Nanobody recognition of a STAS/SEC14 domain-containing protein

The target was a STAS/SEC14 domain-containing protein from Alphaproteobacteria.

Target sequence: MQAPAQTIQIDHAHKLVEVRLSGFFTAEDAAWTGEELRASILALGTAAGEHVTLYDATDLSIAPNETVEAVKSMFANPQVRPLWARKVAIVSRSALGRMQLQRLREARGDIEIFDDRDAAMAWLLAA

Starting nanobody, numbered sequentially along the chain: QLQLVETGGGLVKPGGSLRLSCVVSGFFFYYFRYAWVRQAPGKELEWVSSILQHGGEIYYEDSVKGRFTISTDNAKNTLYLQMSSLKPEDTAVYYCARHDKRGGIDTIAHWGQGTQVTVSS

All structures and binding outcomes described here were predicted by computation, and none was measured.

The first candidate made F32Y in CDR1 of the starting design, the initial reference. Binder Phe32 lay against target Ala31, Trp32 and Glu35. The candidate ranked lower. It could not be placed reliably on the target, so no contacts were available to explain the result.

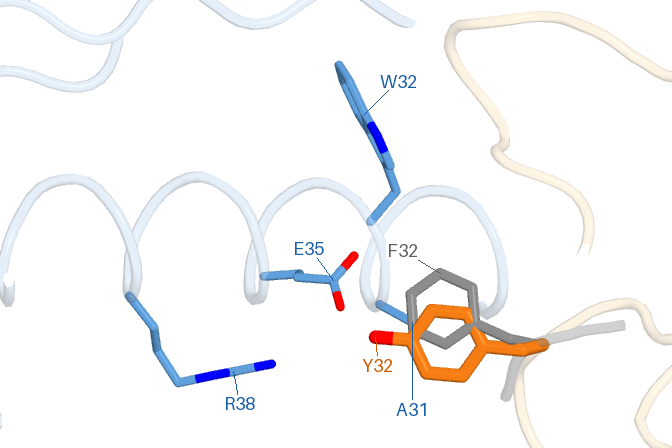
F32Y beside target Ala31, Trp32, Glu35 and Arg38, with the old side chain gray, the new one orange and target residues blue. In every panel, a dashed line is a polar contact in that particular model; the discussion ignores those that don't recur across predictions.

K101R changed a CDR3 lysine that grazed target Glu28 and Asp29. This candidate was predicted to bind more tightly and became the reference. The arginine found no steady partner, but binder Leu52 now touched target Glu28 and binder His54 hydrogen-bonded to it, suggesting an indirect benefit.

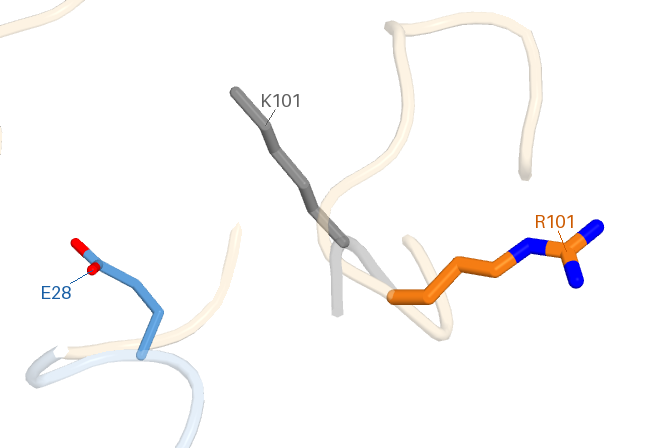
K101R beside target Glu28.

H54L and D100R came together. In CDR2, His54 touched target Ala27 and Glu66 as well as Glu28, while Asp100 in CDR3 only brushed target Trp32. The pair ranked higher and was carried forward. Leu54 retained only target Glu66, and binder Arg100, Ala109 and His110 gathered against target Trp32. Target Glu28 lost binder Leu52 but gained a salt bridge to binder Arg33. Better cover of the indole and a more positive charge near an acidic surface may have helped, though neither mutation was tested alone.

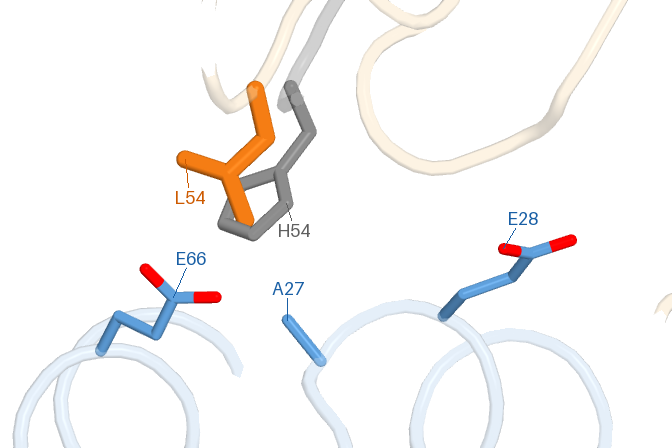
H54L with target Ala27, Glu28 and Glu66.

F32N put a small amide in place of the binder ring lying on target Ala31, Trp32 and Glu35. It was expected to hurt greatly. Asparagine scarcely reached those residues, and the salt bridge from binder Arg98 to target Glu35 disappeared. New backbone hydrogen bonds from binder Phe27 and Phe28 apparently could not make up for the lost packing.

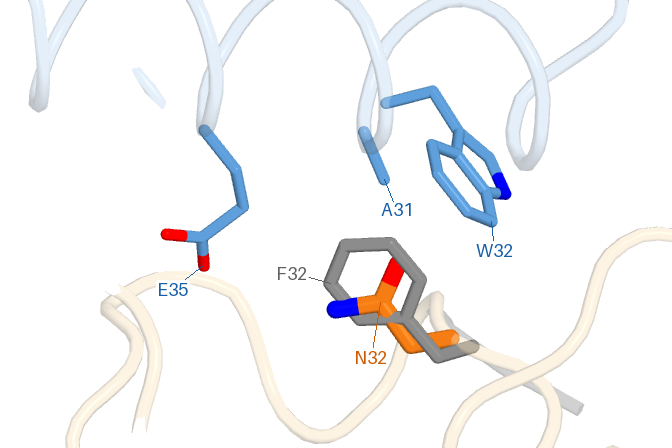
F32N with target Ala31, Trp32 and Glu35.

F32L offered the same target patch an aliphatic side chain. The candidate ranked far lower. Leucine held target Ala31 and Trp32 but not Glu35, and the salt bridge from binder Arg98 was again lost. Hydrophobicity alone seemed insufficient without the reach and flat face of the ring.

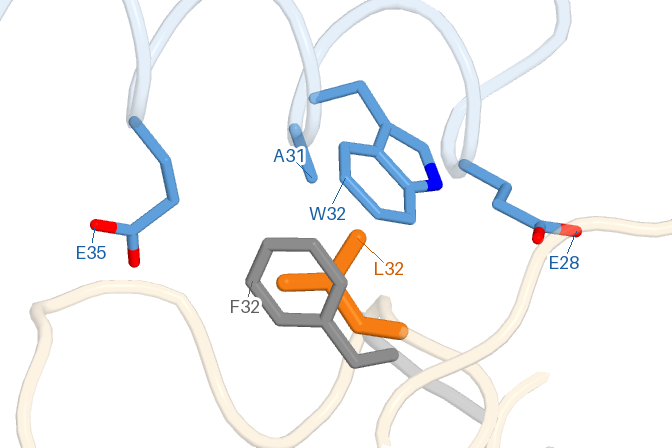
F32L with target Glu28, Ala31, Trp32 and Glu35.

G26D added a carboxylate in CDR1, where glycine had only skimmed target Gln79. Much weaker binding was predicted. The aspartate sat near target Glu35, the pose shifted, and binder Phe27, Phe28 and Tyr31 each lost some packing. Repulsion between the acids was a likely cause.

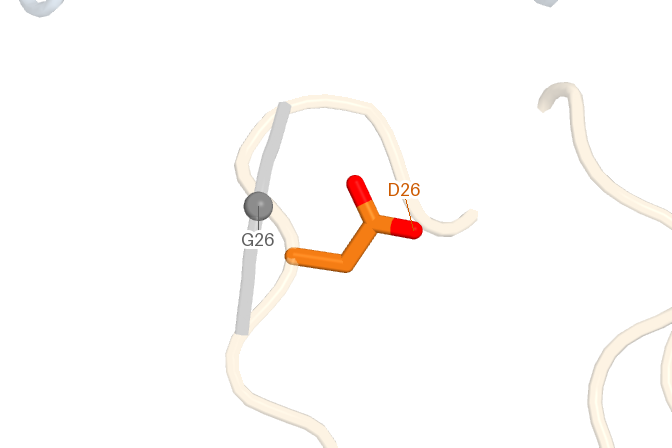
G26D, with no target residue near enough to be drawn.

R98W and R102E removed positive charges from CDR3. Arg98 had rested on target Trp32 and paired with target Glu35, whereas Arg102 had no consistent partner. This candidate ranked far lower, and no dependable pose emerged. A more negative loop may have suited the acidic target poorly, but the two effects could not be separated.

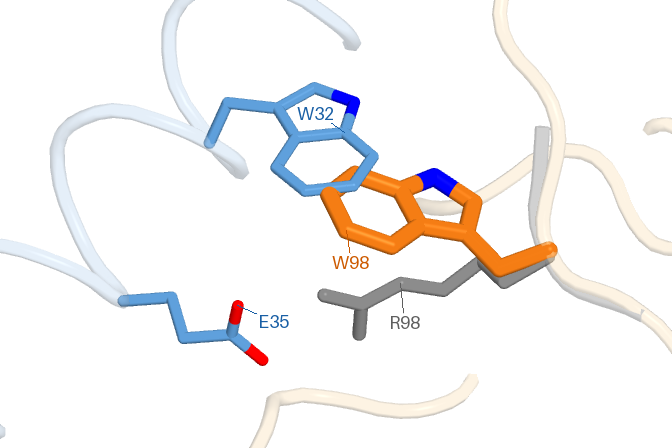
R98W laid onto the earlier design's pose, with target Trp32 and Glu35.

R33N replaced the CDR1 arginine that lay along target Glu28 and formed a salt bridge with it. The result was expected to be a much weaker binder. Asparagine still hydrogen-bonded to that glutamate, but binder Leu54 left target Glu66. A short, neutral donor appeared to be a poor substitute for the ion pair.

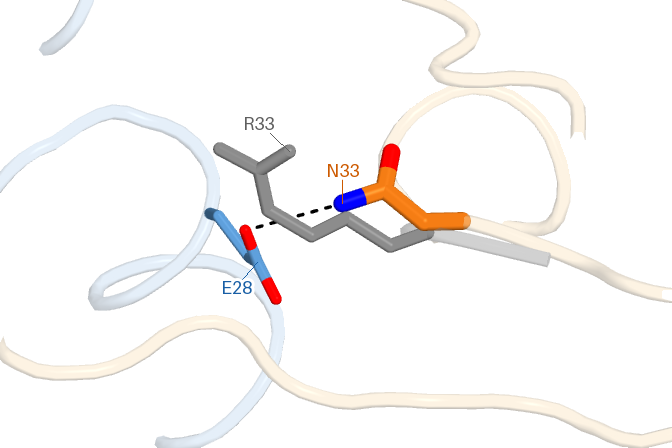
R33N beside target Glu28.

Y31N altered a CDR1 tyrosine that covered target Ala27, Ala31, Ala70 and Met74 and hydrogen-bonded to target Ser73. The candidate ranked far lower. Asparagine made only glancing contacts, and binder Phe28 and Leu54 also lost packing. The large ring was probably needed to span this mostly nonpolar helical surface.

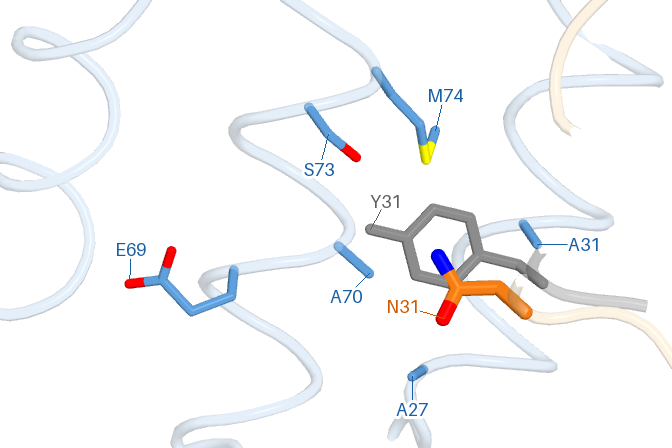
Y31N with target Ala27, Ala31, Ala70, Ser73 and Met74.

F28M changed the CDR1 ring seated among target Gly34, Arg38, Met74, Asn77 and Val80. The candidate was predicted to bind much more weakly. Methionine settled on target Ala70, Ser73 and Met74, while binder Tyr31 lost its hold on that last residue. The flexible chain seemed to vacate the ring's site and intrude on its neighbor's.

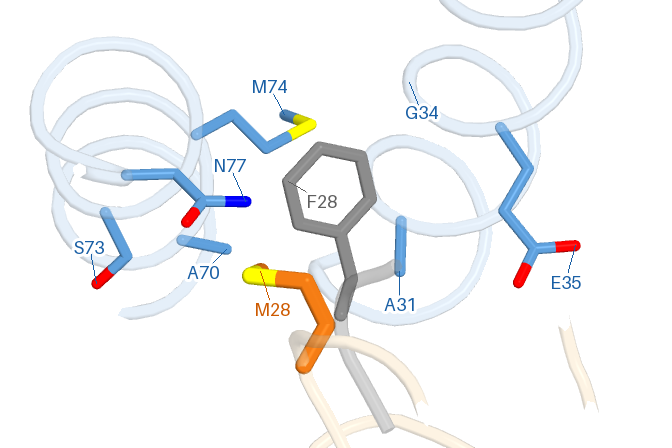
F28M with target Gly34, Ala70, Ser73, Met74 and Asn77.

L52K and R102H altered a CDR2 leucine at the fringe of target Glu28 and a CDR3 arginine without a stable contact. The ranking was essentially unchanged, and the reference was kept. Lysine remained marginal to the glutamate, while histidine touched target Pro4. Both positions appeared peripheral, although opposing effects could have cancelled.

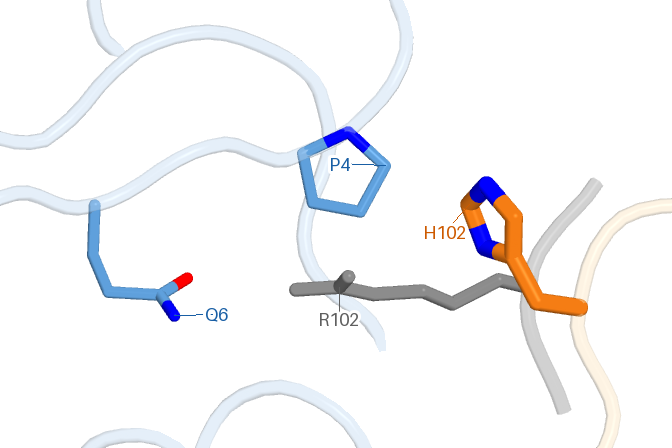
R102H with target Pro4 and Gln6.

R33D reversed the charge of the binder arginine paired with target Glu28, while H99V replaced a CDR3 histidine lightly touching target Glu28 and Trp32. Together they were expected to hurt greatly. Valine stayed marginal, the aspartate faced the like charge of target Glu28, and binder Leu54 lost target Glu66. Given the R33N result, the broken ion pair was the likelier cause.

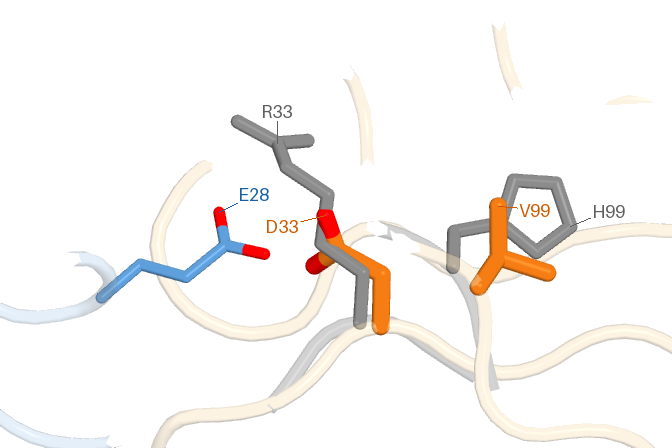
R33D and H99V with target Glu28.

G26L returned to the binder glycine at the edge of target Gln79. The candidate ranked higher and became the reference. Leucine lay against target Glu35, and binder Phe27 gained packing there, along with backbone hydrogen bonds to target Glu35 and Asn77. Binder Arg98 lost its salt bridge. Unlike aspartate, an uncharged side chain could presumably sit beside the glutamate and help seat the loop.

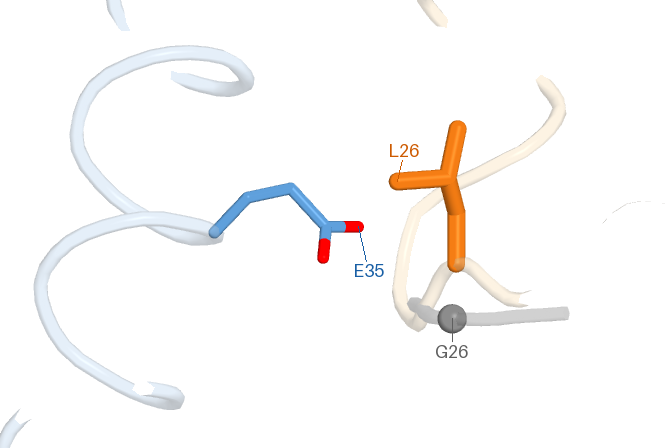
G26L beside target Glu35.

H110L replaced a CDR3 histidine resting on target Trp32. Weaker binding was predicted. Leucine made no lasting contact with the target, suggesting that the flat imidazole fitted the indole better.

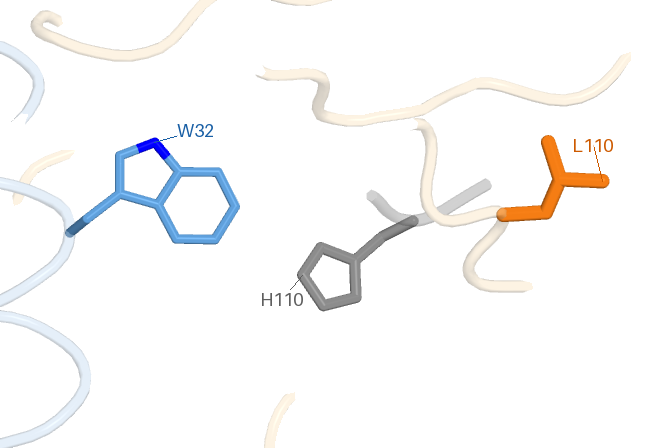
H110L beside target Trp32.

F32Y was tried again on the current reference, where binder Phe32 still met target Ala31, Trp32 and Glu35. It ranked far lower. Tyrosine kept the packing on target Ala31 and Trp32 and hydrogen-bonded to the Ala31 backbone and to Glu35. These contacts did not explain the drop, though burying a hydroxyl may have cost more than its bonds returned.

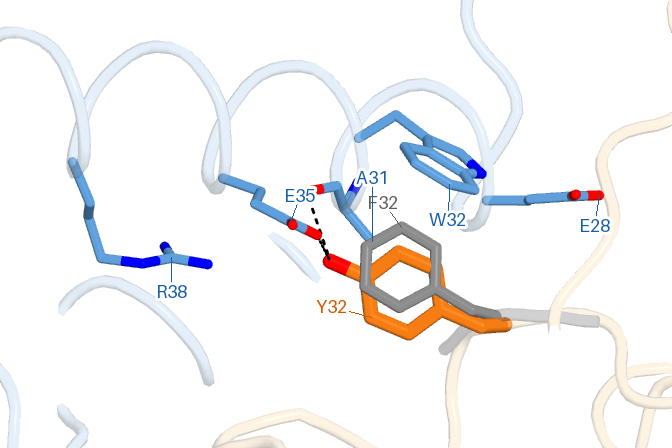
F32Y with target Glu28, Ala31, Trp32, Glu35 and Arg38.

R33N was then combined with R100V. Binder Arg33 paired with target Glu28, while binder Arg100 lay on target Trp32 and by now formed a salt bridge with target Asp29. The candidate was expected to be a weaker binder. Both new residues merely grazed target Glu28, which paired with binder Arg98 instead, and binder Phe27 lost part of its grip. That substitute bridge may have offered partial compensation.

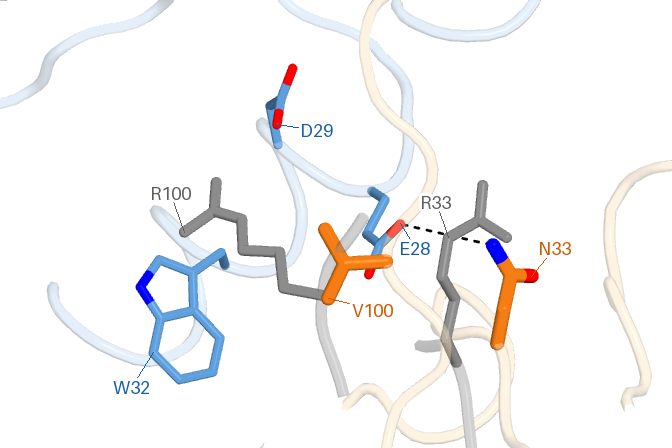
R100V and R33N with target Glu28, Asp29 and Trp32.

L26G and L54G removed the binder leucines touching target Glu35 and Glu66, respectively. This candidate ranked far lower. Neither glycine made much contact. Binder Arg98 regained its bridge to target Glu35, but binder Phe27 lost its packing and backbone hydrogen bond there. Undoing G26L probably explained some of the decline, leaving the share of L54G uncertain.

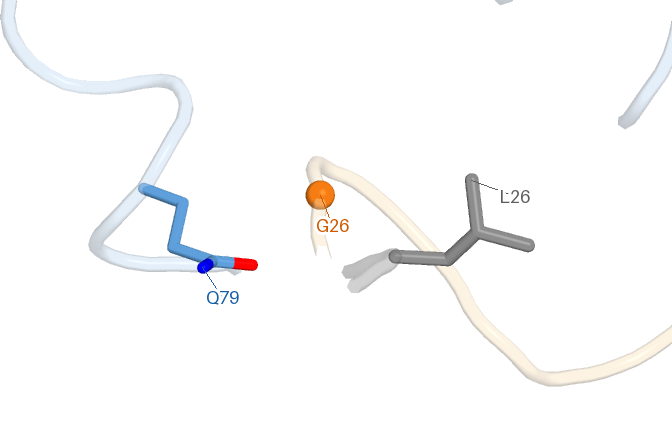
L26G with target Gln79, the old binder laid onto the new pose.

R98Y and R100I replaced the CDR3 arginines on target Trp32, the second of which also paired with target Asp29. Binding was predicted to be much weaker. Isoleucine kept the indole contact but could form no salt bridge, tyrosine hardly reached the indole, and binder His110 slipped off it. Lost charge and poorer cover may both have contributed.

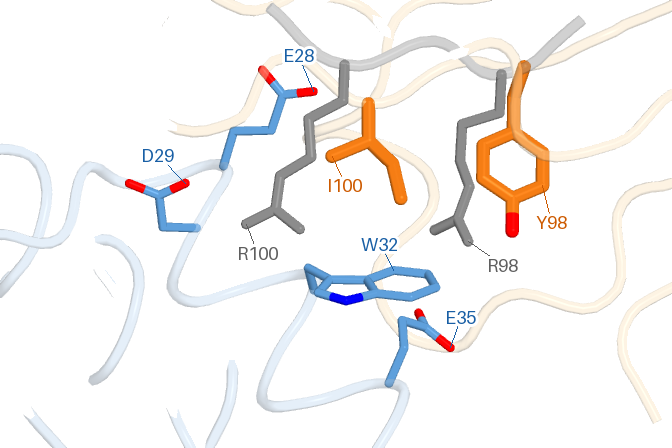
R100I and R98Y with target Glu28, Asp29, Trp32 and Glu35.

The best design overall carried G26L, H54L, D100R and K101R. It ranked far higher than the start, and its interface was predicted with confidence.

Final sequence: QLQLVETGGGLVKPGGSLRLSCVVSLFFFYYFRYAWVRQAPGKELEWVSSILQLGGEIYYEDSVKGRFTISTDNAKNTLYLQMSSLKPEDTAVYYCARHRRRGGIDTIAHWGQGTQVTVSS

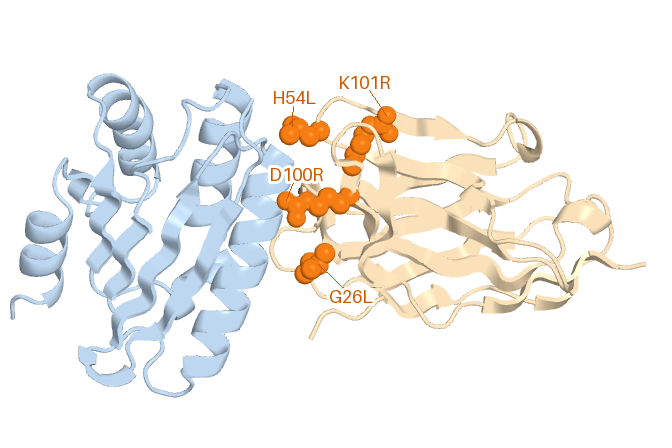
The final complex, with the target pale blue, the binder pale orange and side chains that differ from the start as orange spheres.

The predictions favored an aromatic CDR1 spread across the target's helices. Binder Phe28 and Tyr31 covered the surface around target Met74, and binder Phe27, though never varied, reached target Arg38, Leu42, Gln79, Val80 and Leu83. At binder position 32, phenylalanine was preferred to tyrosine, leucine and asparagine. Position 26 favored leucine against target Glu35, and position 33 favored arginine opposite target Glu28.

Around target Trp32, the favored binder placed Arg98, Arg100, Ala109 and His110, with Arg100 also pairing with target Asp29. Binder Leu54 met target Glu66, and binder Arg101 seemed to help indirectly. Support for positions 54, 98 and 100 came only from paired mutations. The predictions argued against acids near target Glu28 or Glu35, against replacing the tested CDR1 rings with smaller or more flexible side chains, and against trading the interface arginines for neutral residues, even where a hydrogen bond or some packing survived.